# Side-chain replacements in a minibinder against a Thalassobaculum DNA protection protein

A tryptophan stands out among the charged and aliphatic side chains of a helical site on the target, the DNA starvation/stationary phase protection protein from Thalassobaculum sp. The binder is an 81-residue helical miniprotein.

Target sequence: MTRNTDPVVKALEQALADTFALALKTQTYHWNVVGPNFYGLHNLFEEQYTDGFAAVDELAERIRALDAPAPGGLAAFKEIAQIADPKNGIDAKGMIDDLIDSNETISKSLKAGVETAEENRDPSTADMLTARVTVHDKATWMLRSLRG

Starting binder: RSLMERFAEEVRDLIEEMKGKDILELPRAFEELMDRAIAEMIEEASRERGLSGREKRRLLFDLRDEAFEIYGKAKDEVRAQ

Folding the sequences together gives this model.
Amino acid sequence: MTRNTDPVVKALEQALADTFALALKTQTYHWNVVGPNFYGLHNLFEEQYTDGFAAVDELAERIRALDAPAPGGLAAFKEIAQIADPKNGIDAKGMIDDLIDSNETISKSLKAGVETAEENRDPSTADMLTARVTVHDKATWMLRSLRG
Amino acid sequence: RSLMERFAEEVRDLIEEMKGKDILELPRAFEELMDRAIAEMIEEASRERGLSGREKRRLLFDLRDEAFEIYGKAKDEVRAQ
């Protein structure tokens, strides 16, 4: 990518890959969750991954607005992302714990991205990434509330 | 009484009001209450001190963290009754 050294573009690429990976993981758990809280978890996971996939497009379009190519494809996202693939053979509690860890990881990375955008006088990117921080912190709080 | 102390009382009242409702109604009602309260707190702080955009973002994150802690404590308190 022609602007890999641009720190704001790199922060957006990290956010993009992590957001995609987390959305896919959350969708996978939406398909597979069972147990006493099935209906609530099934619906919550759907809300969360739906938001995540919409955010992927917004982040990619911001990269393009900065005149950089947006990365794409499973191999590229796997290379960039910090968010691991979904775990196999785990119960609802394990899914919730993994999603909490994942949402906390991306929130920390997004906060670093906000700082990068501010340091580089890009308030539009800082605002976008701030909105993403609040979404992931809310997701963590919701998941913790359901875990008990 | 500070805006955060008033918010904490409103959270306890909300949790009591929402007893017996759908499991997702309380969290959704809380988020609406939190967003309004935090917007008010940021507006008040900005009027008193003048805040840059960076300072408002930092305050937003700090206030949201505190609000979630208040929710957790209030929920535990009501559950223990």
């Amino acid at each position: 990518m022609t602007r890999n050294t641009d720190p704001v573009v790199k922060a957006l690429e990290q956010a993009l890959a992590d957001t995609f990976a987390l959305a896919l993981k959350t969708q996978t758990y939406h398909w597979n969750v069972v147990g006493p809280n099935f209906y609530g978890l099934h619906n919550l996971f759907e809300e969360q991954y739906t938001d995540g996939f919409a955010a992927v497009d917004e982040l990619a379009e911001r990269i393009r607005a900065l005149d950089a190519p947006a990365p794409g494809g499973l191999a590229a996202f796997k290379e960039i992302a910090q968010i691991a693939d979904p775990k196999n053979g785990i119960d609802a509690k394990g899914m919730i714990d993994d999603l909490i860890d994942s949402n906390e990881t991306i929130s920390k990375s997004l906060k670093a991205g906000v700082e990068t955008a501010e340091e580089n006088r890009d308030p539009s990117t800082a605002d976008m990434l701030t909105a993403r921080v609040t979404v992931h912190d809310k997701a963590t709080w919701m998941l913790r509330s359901l875990r008990g | 009484r500070s805006l955060m102390e008033r918010f904490a009382e409103e959270v306890r009242d909300l949790i009591e009001e929402m007893k017996g409702k759908d499991i997702l109604e309380l969290p959704r009602a809380f988020e609406e209450l939190m967003d309004r309260a935090i917007a008010e707190m940021i507006e008040e702080a900005s009027r008193e001190r003048g805040l840059s955009g960076r300072e408002k973002r930092r305050l937003l994150f700090d206030l949201r963290d505190e609000a979630f802690e208040i929710y957790g404590k209030a929920k535990d308190e009501v559950r223990a009754q």

All structures and binding effects described here are computed, and none is measured experimentally. Each step is compared with the reference, the best design so far, which is initially the starting binder. Replaced residues always belong to the binder, and their contact partners to the target.

## Step 1: p.Arg28Phe, p.Glu31Leu, p.Arg57Phe

In binder helix 2, Arg28 and Glu31 form salt bridges with target Glu47 and Lys138, respectively. In helix 3, Arg57 pairs with Glu118 and Asp127 and rests on Ala126. The predicted effect is strongly negative. No reliable binding mode emerges, plausibly because hydrophobic side chains cannot maintain these charge pairs.

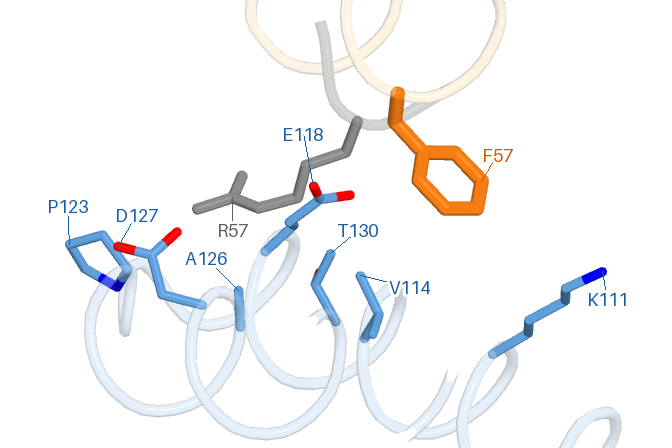
p.Arg57Phe overlaid on the reference pose, with the old side chain gray, the new one orange and target residues, including Glu118 and Asp127, blue. Only one of the repeated predictions is pictured each time, with dashes for its possible hydrogen bonds; only those that persist from model to model count as bonds in the text.

## Step 2: p.Arg28Met, p.Glu31Arg, p.Tyr71Asp

Arg28 and Glu31 pair with target Glu47 and Lys138, while Tyr71 in helix 3 lies against Trp141. Replacing them has a large negative predicted effect. The binder's placement becomes uncertain. Repulsion between Arg31 and Lys138 and the loss of aromatic packing may both contribute.

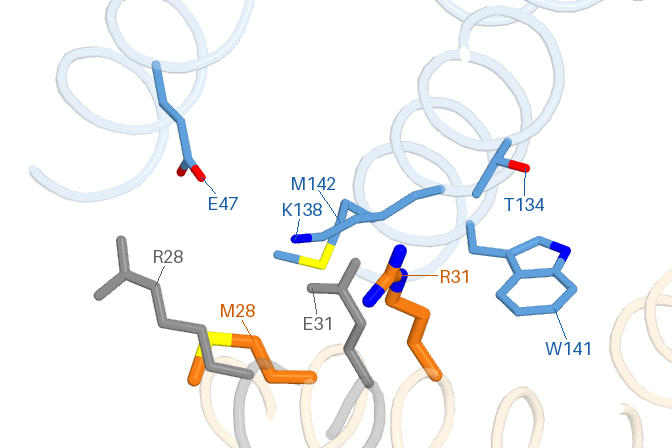
p.Glu31Arg and p.Arg28Met near target Glu47, Lys138 and Trp141.

## Step 3: p.Arg57Leu, p.Tyr71Ile

Arg57 bridges target Glu118 and Asp127, and Tyr71 contacts Trp141. With both made aliphatic, the predicted effect is strongly negative. No dependable complex is obtained, perhaps because leucine lacks the charge and isoleucine the flat ring.

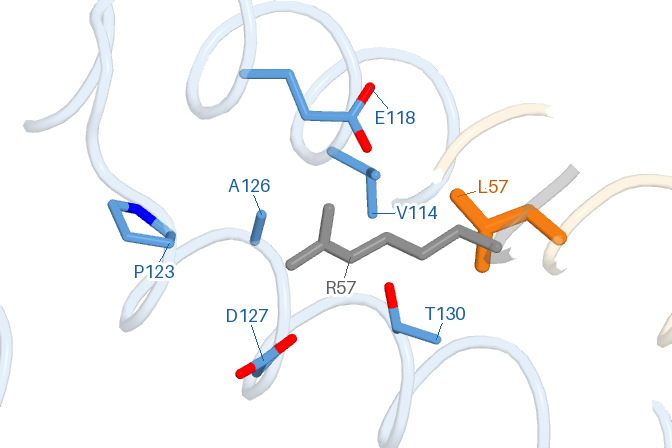
p.Arg57Leu overlaid on the reference pose beside target Glu118, Ala126 and Asp127.

## Step 4: p.Arg28Lys, p.Phe30Tyr, p.Phe61His

Arg28 pairs with target Glu47, Phe30 in helix 2 touches Trp141, and Phe61 in helix 3 covers Lys111, Thr130 and Val133. The predicted effect is negative and large. The pose is unresolved, and more polar rings may suit these packing sites poorly.

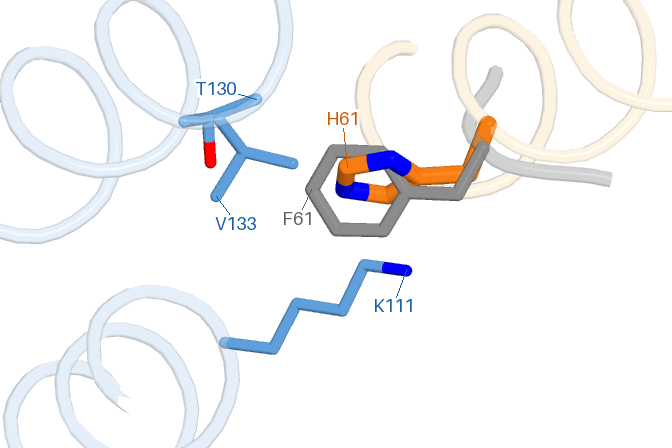
p.Phe61His with target Lys111, Thr130 and Val133.

## Step 5: p.Leu60Ala, p.Tyr71Asp

Leu60 in helix 3 only grazes target Thr130 and Thr134, whereas Tyr71 leans on Trp141. This pair has a strongly negative predicted effect. No trustworthy pose remains, and a short carboxylate is probably a poor partner for the tryptophan ring.

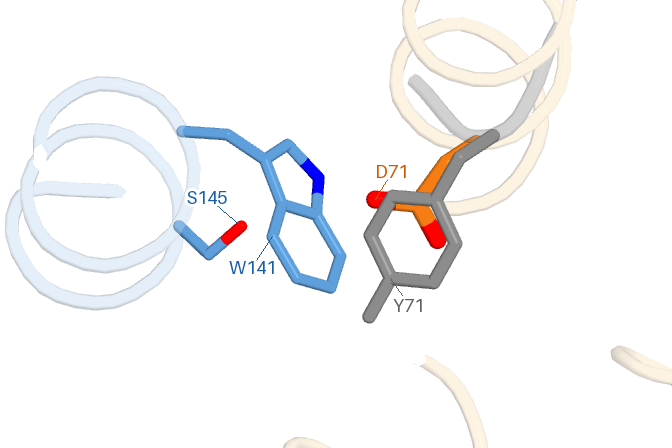
p.Tyr71Asp overlaid on the reference pose beside target Trp141 and Ser145.

## Step 6: p.Phe30Trp, p.Arg57His

Phe30 meets target Trp141, and Arg57 engages Glu118 and Asp127. The prediction is a large negative effect. The binder cannot be placed confidently. Histidine is likely too short and too weakly charged to hold both carboxylates, and the added tryptophan may cause crowding.

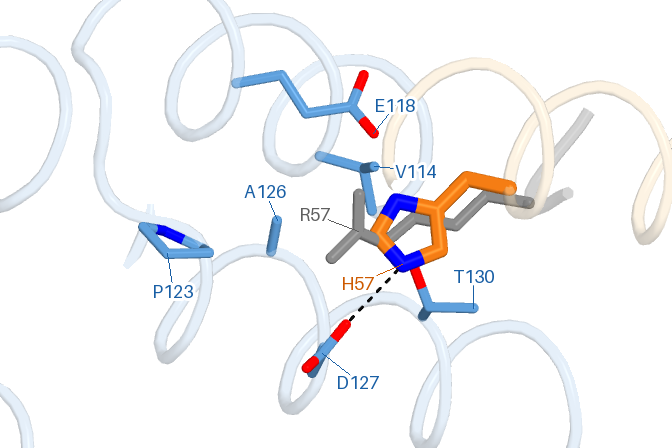
p.Arg57His near target Glu118, Ala126 and Asp127.

## Step 7: p.Leu60Phe, p.Arg64Lys

Leu60 brushes target Thr130 and Thr134, while Arg64 in helix 3 rests on Thr134 and hydrogen-bonds to its backbone. The predicted effect is strongly negative. Phe60 packs against both threonines, Lys64 pairs with Asp137, and binder Leu24 reaches target Leu44. These gains apparently fail to offset losing the backbone bond and the contact of binder Phe61 with Lys111.

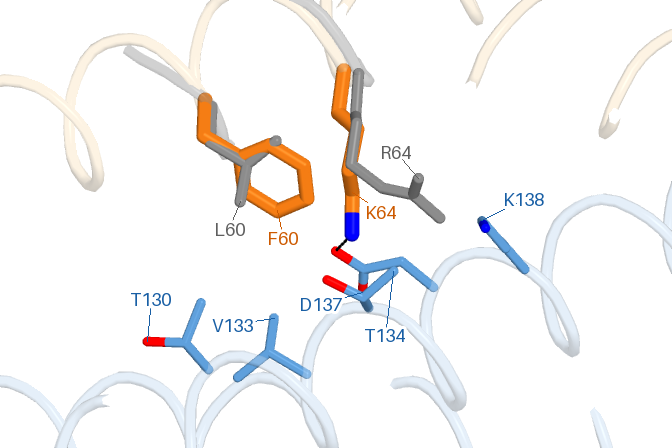
p.Arg64Lys and p.Leu60Phe with target Thr130, Thr134 and Asp137.

## Step 8: p.Ile23Val, p.Glu31Asp, p.Asp65Gly

Ile23 in helix 2 touches target Leu146, Glu31 pairs with Lys138, and Asp65 in helix 3 sits near the like-charged Asp137. The predicted effect is about neutral, and the reference stays. Val23 and Asp31 keep their packing, while Gly65 makes no steady contact. Binder Asp35 takes over the Lys138 salt bridge, which may compensate for the shorter Asp31.

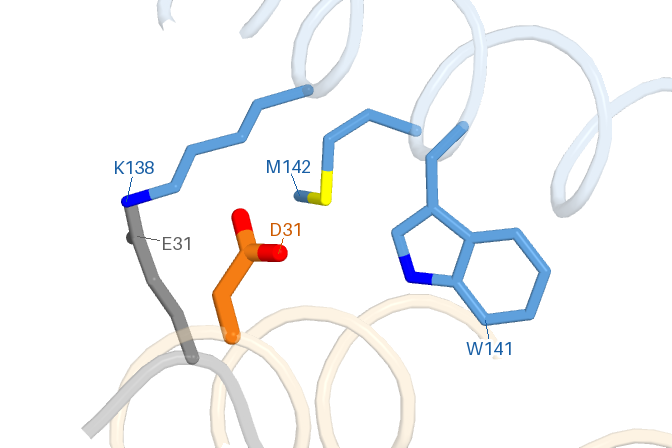
p.Glu31Asp beside target Lys138, Trp141 and Met142.

## Step 9: p.Arg57Leu, p.Phe61Met, p.Lys75Arg

Along helix 3, Arg57 pairs with target Glu118 and Asp127, Phe61 covers the Val133 patch, and Lys75 skims Ser145. A strongly negative effect is predicted. No credible pose results, as in the earlier Arg57 replacements, suggesting that its salt bridges help position the binder.

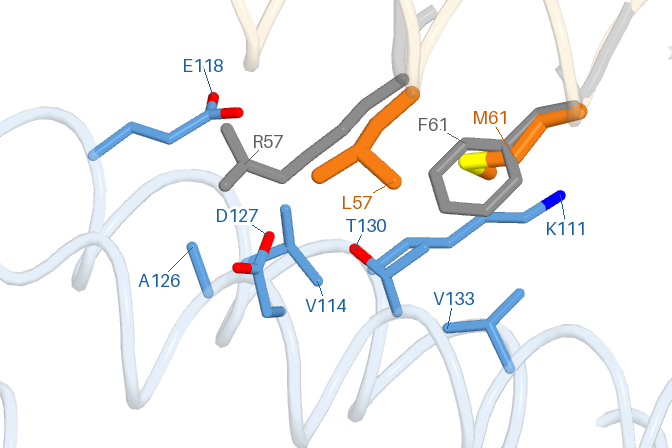
p.Arg57Leu and p.Phe61Met overlaid on the reference pose near target Glu118, Asp127 and Val133.

## Step 10: p.Phe61Met, p.Arg64Lys

Phe61 contacts target Lys111, Thr130 and Val133, and Arg64 bonds to the Thr134 backbone. Here the predicted effect is negative. Met61 loses Thr130, and Lys64 touches Thr134 without the hydrogen bond. Preserving hydrophobicity and charge seems insufficient when side-chain shape changes.

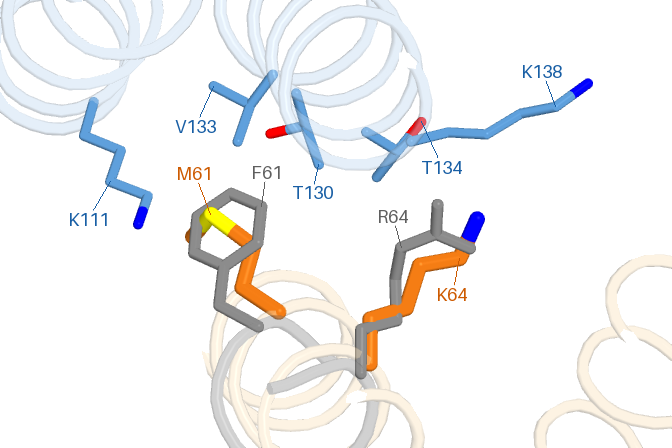
p.Phe61Met and p.Arg64Lys with target Lys111, Thr130, Val133 and Thr134.

## Step 11: p.Pro27Leu, p.Gly72Asp, p.Asp76Ala

Pro27 in helix 2 sits against target Trp141 and Met142, while Gly72 and Asp76 in helix 3 have no steady partners. The predicted effect is strongly positive, and all three replacements enter the reference. Leu27 keeps both contacts and adds Ser145, Asp72 grazes Trp141, and Ala76 stays clear. Binder Arg57 also gains packing against Glu118. Fuller packing and better helix formation without proline and glycine are plausible causes, although no replacement is tested alone.

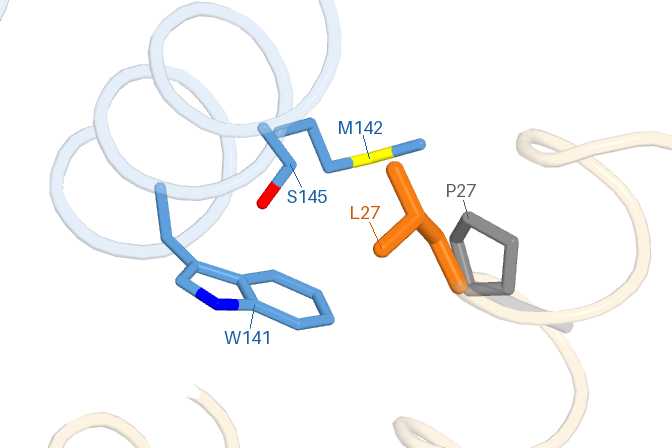
p.Pro27Leu with target Trp141, Met142 and Ser145.

## Step 12: p.Phe61Ala, p.Phe68Tyr

Phe61 covers the target's Val133 patch, and Phe68 in helix 3 lies across Asp137, Lys138 and Trp141. Against the new reference, the predicted effect is strongly negative. Ala61 loses contact, Tyr68 retains only Trp141, and binder Arg64 loses its backbone bond. Helix 3 probably sits less snugly.

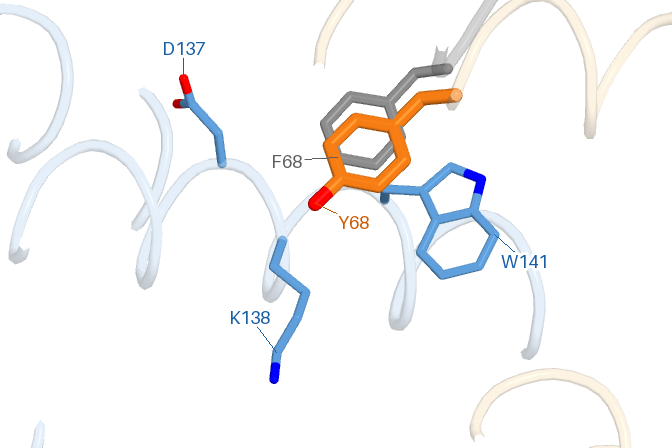
p.Phe68Tyr beside target Asp137, Lys138 and Trp141.

## Step 13: p.Arg28His, p.Glu31Trp, p.Phe61Thr

Arg28 and Glu31 pair with target Glu47 and Lys138, and Phe61 occupies the Val133 patch. The combination has a large negative predicted effect. In a shifted pose, His28 hydrogen-bonds to Glu47 and touches Met142, while Trp31 spreads over Thr134, Lys138 and Trp141. Thr61 disengages, and both salt bridges and binder Arg64's backbone bond disappear, likely outweighing the new packing.

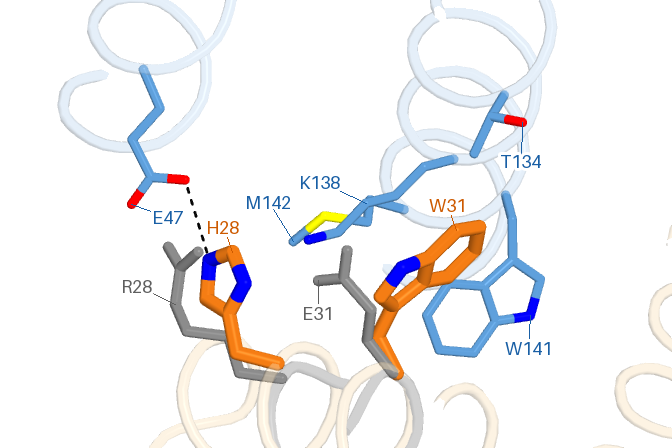
p.Glu31Trp and p.Arg28His near target Glu47, Lys138, Trp141 and Met142.

## Step 14: p.Phe30Tyr, p.Arg54Tyr, p.Tyr71Phe

Phe30 and Tyr71 both contact target Trp141, and Arg54 in helix 3 forms a salt bridge with Glu118. A negative effect is predicted. All three positions keep their packing partners, but Tyr54 cannot pair charges, and binder Ile23 leaves Leu146. Either loss could contribute.

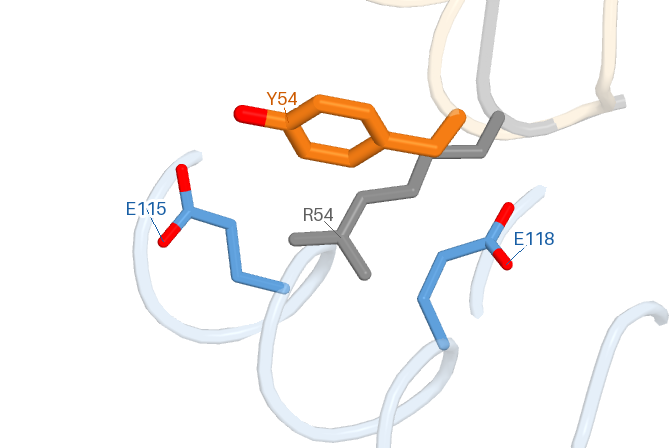
p.Arg54Tyr with target Glu115 and Glu118.

## Step 15: p.Val11Ser, p.Lys73Arg

Neither Val11 in helix 1 nor Lys73 in helix 3 consistently touches the target. The predicted effect is positive, and both replacements are carried forward. Ser11 and Arg73 also lack steady partners, so the contacts do not explain the gain.

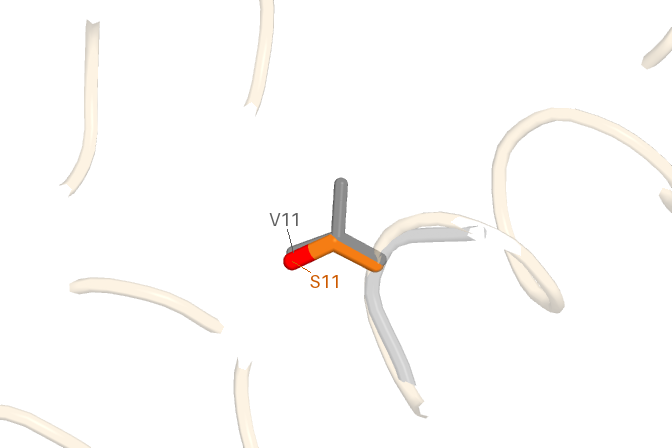
p.Val11Ser, with no target residue near enough to draw.

## Step 16: p.Ile23Leu, p.Leu27Tyr, p.Tyr71Ile

Ile23 touches target Leu146, Leu27 spans Trp141, Met142 and Ser145, and Tyr71 meets Trp141. The predicted effect is strongly negative. These contacts persist, and gains include a hydrogen bond from Tyr27 to Ser145. However, binder Leu24 leaves target Gly40 and binder Arg64 loses its backbone bond, suggesting that the new shapes disturb the fit.

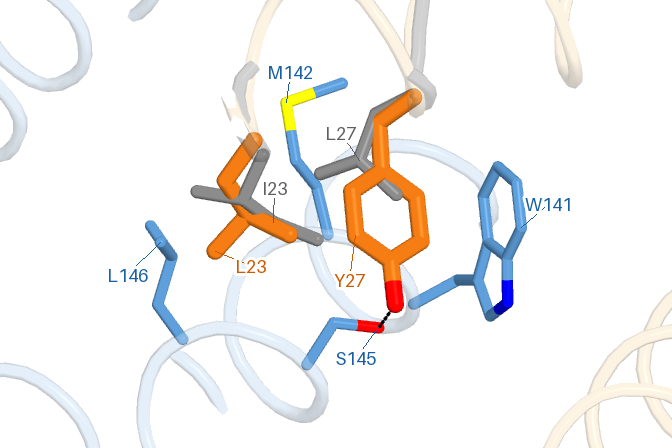
p.Leu27Tyr and p.Ile23Leu with target Trp141, Met142, Ser145 and Leu146.

## Step 17: p.Leu24Val, p.Glu31Asp, p.Phe68Pro

Leu24 in helix 2 contacts target Gly40 and Leu146, Glu31 pairs with Lys138, and Phe68 rests on Asp137 and Trp141. The result is a large negative predicted effect. Val24 and Asp31 retain their partners, but Pro68 loses Asp137 and binder Arg64 loses its backbone bond. Because p.Glu31Asp is tolerated in step 8, distortion of helix 3 by proline is a likelier cause.

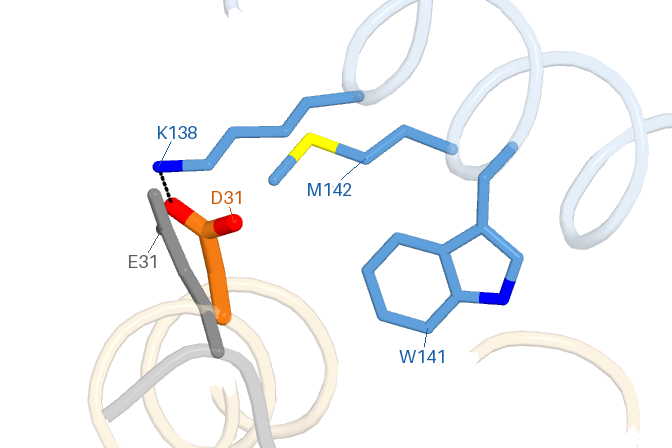
p.Glu31Asp near target Lys138, Trp141 and Met142.

## Final design: p.Val11Ser, p.Pro27Leu, p.Gly72Asp, p.Lys73Arg, p.Asp76Ala

The best design combines steps 11 and 15. Relative to the start, its predicted effect is strongly positive, and its interface is modelled with confidence.

Final binder: RSLMERFAEESRDLIEEMKGKDILELLRAFEELMDRAIAEMIEEASRERGLSGREKRRLLFDLRDEAFEIYDRAKAEVRAQ

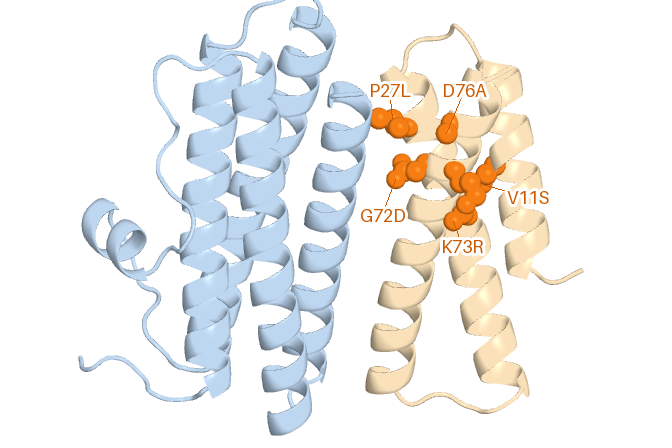
The final complex, with the target pale blue, the binder pale orange and side chains that differ from the start as orange spheres.

## What the target wants from a binder

The predictions favor a hydrophobic cluster around target Trp141, formed by binder Leu27 and the aromatic Phe30, Phe68 and Tyr71, with aliphatic Ile23 and Leu24 against target Leu146. They also favor Phe61 over target Thr130 and Val133, and Arg64 bonded to the target Thr134 backbone. Every variant seen to lose that bond fares worse.

Complementary charges complete the preferred interface: binder Arg28 with target Glu47, an acidic residue at 31 near Lys138, Arg54 with Glu118, and Arg57 with both Glu118 and Asp127. Since replacements always come in groups, these individual preferences remain inferences.

The predictions disfavor exchanging salt bridges for hydrophobic bulk, placing small or polar residues at 61, removing the ring at 71 and introducing proline at 68. They also disfavor adding contacts at the expense of the Arg64 backbone bond.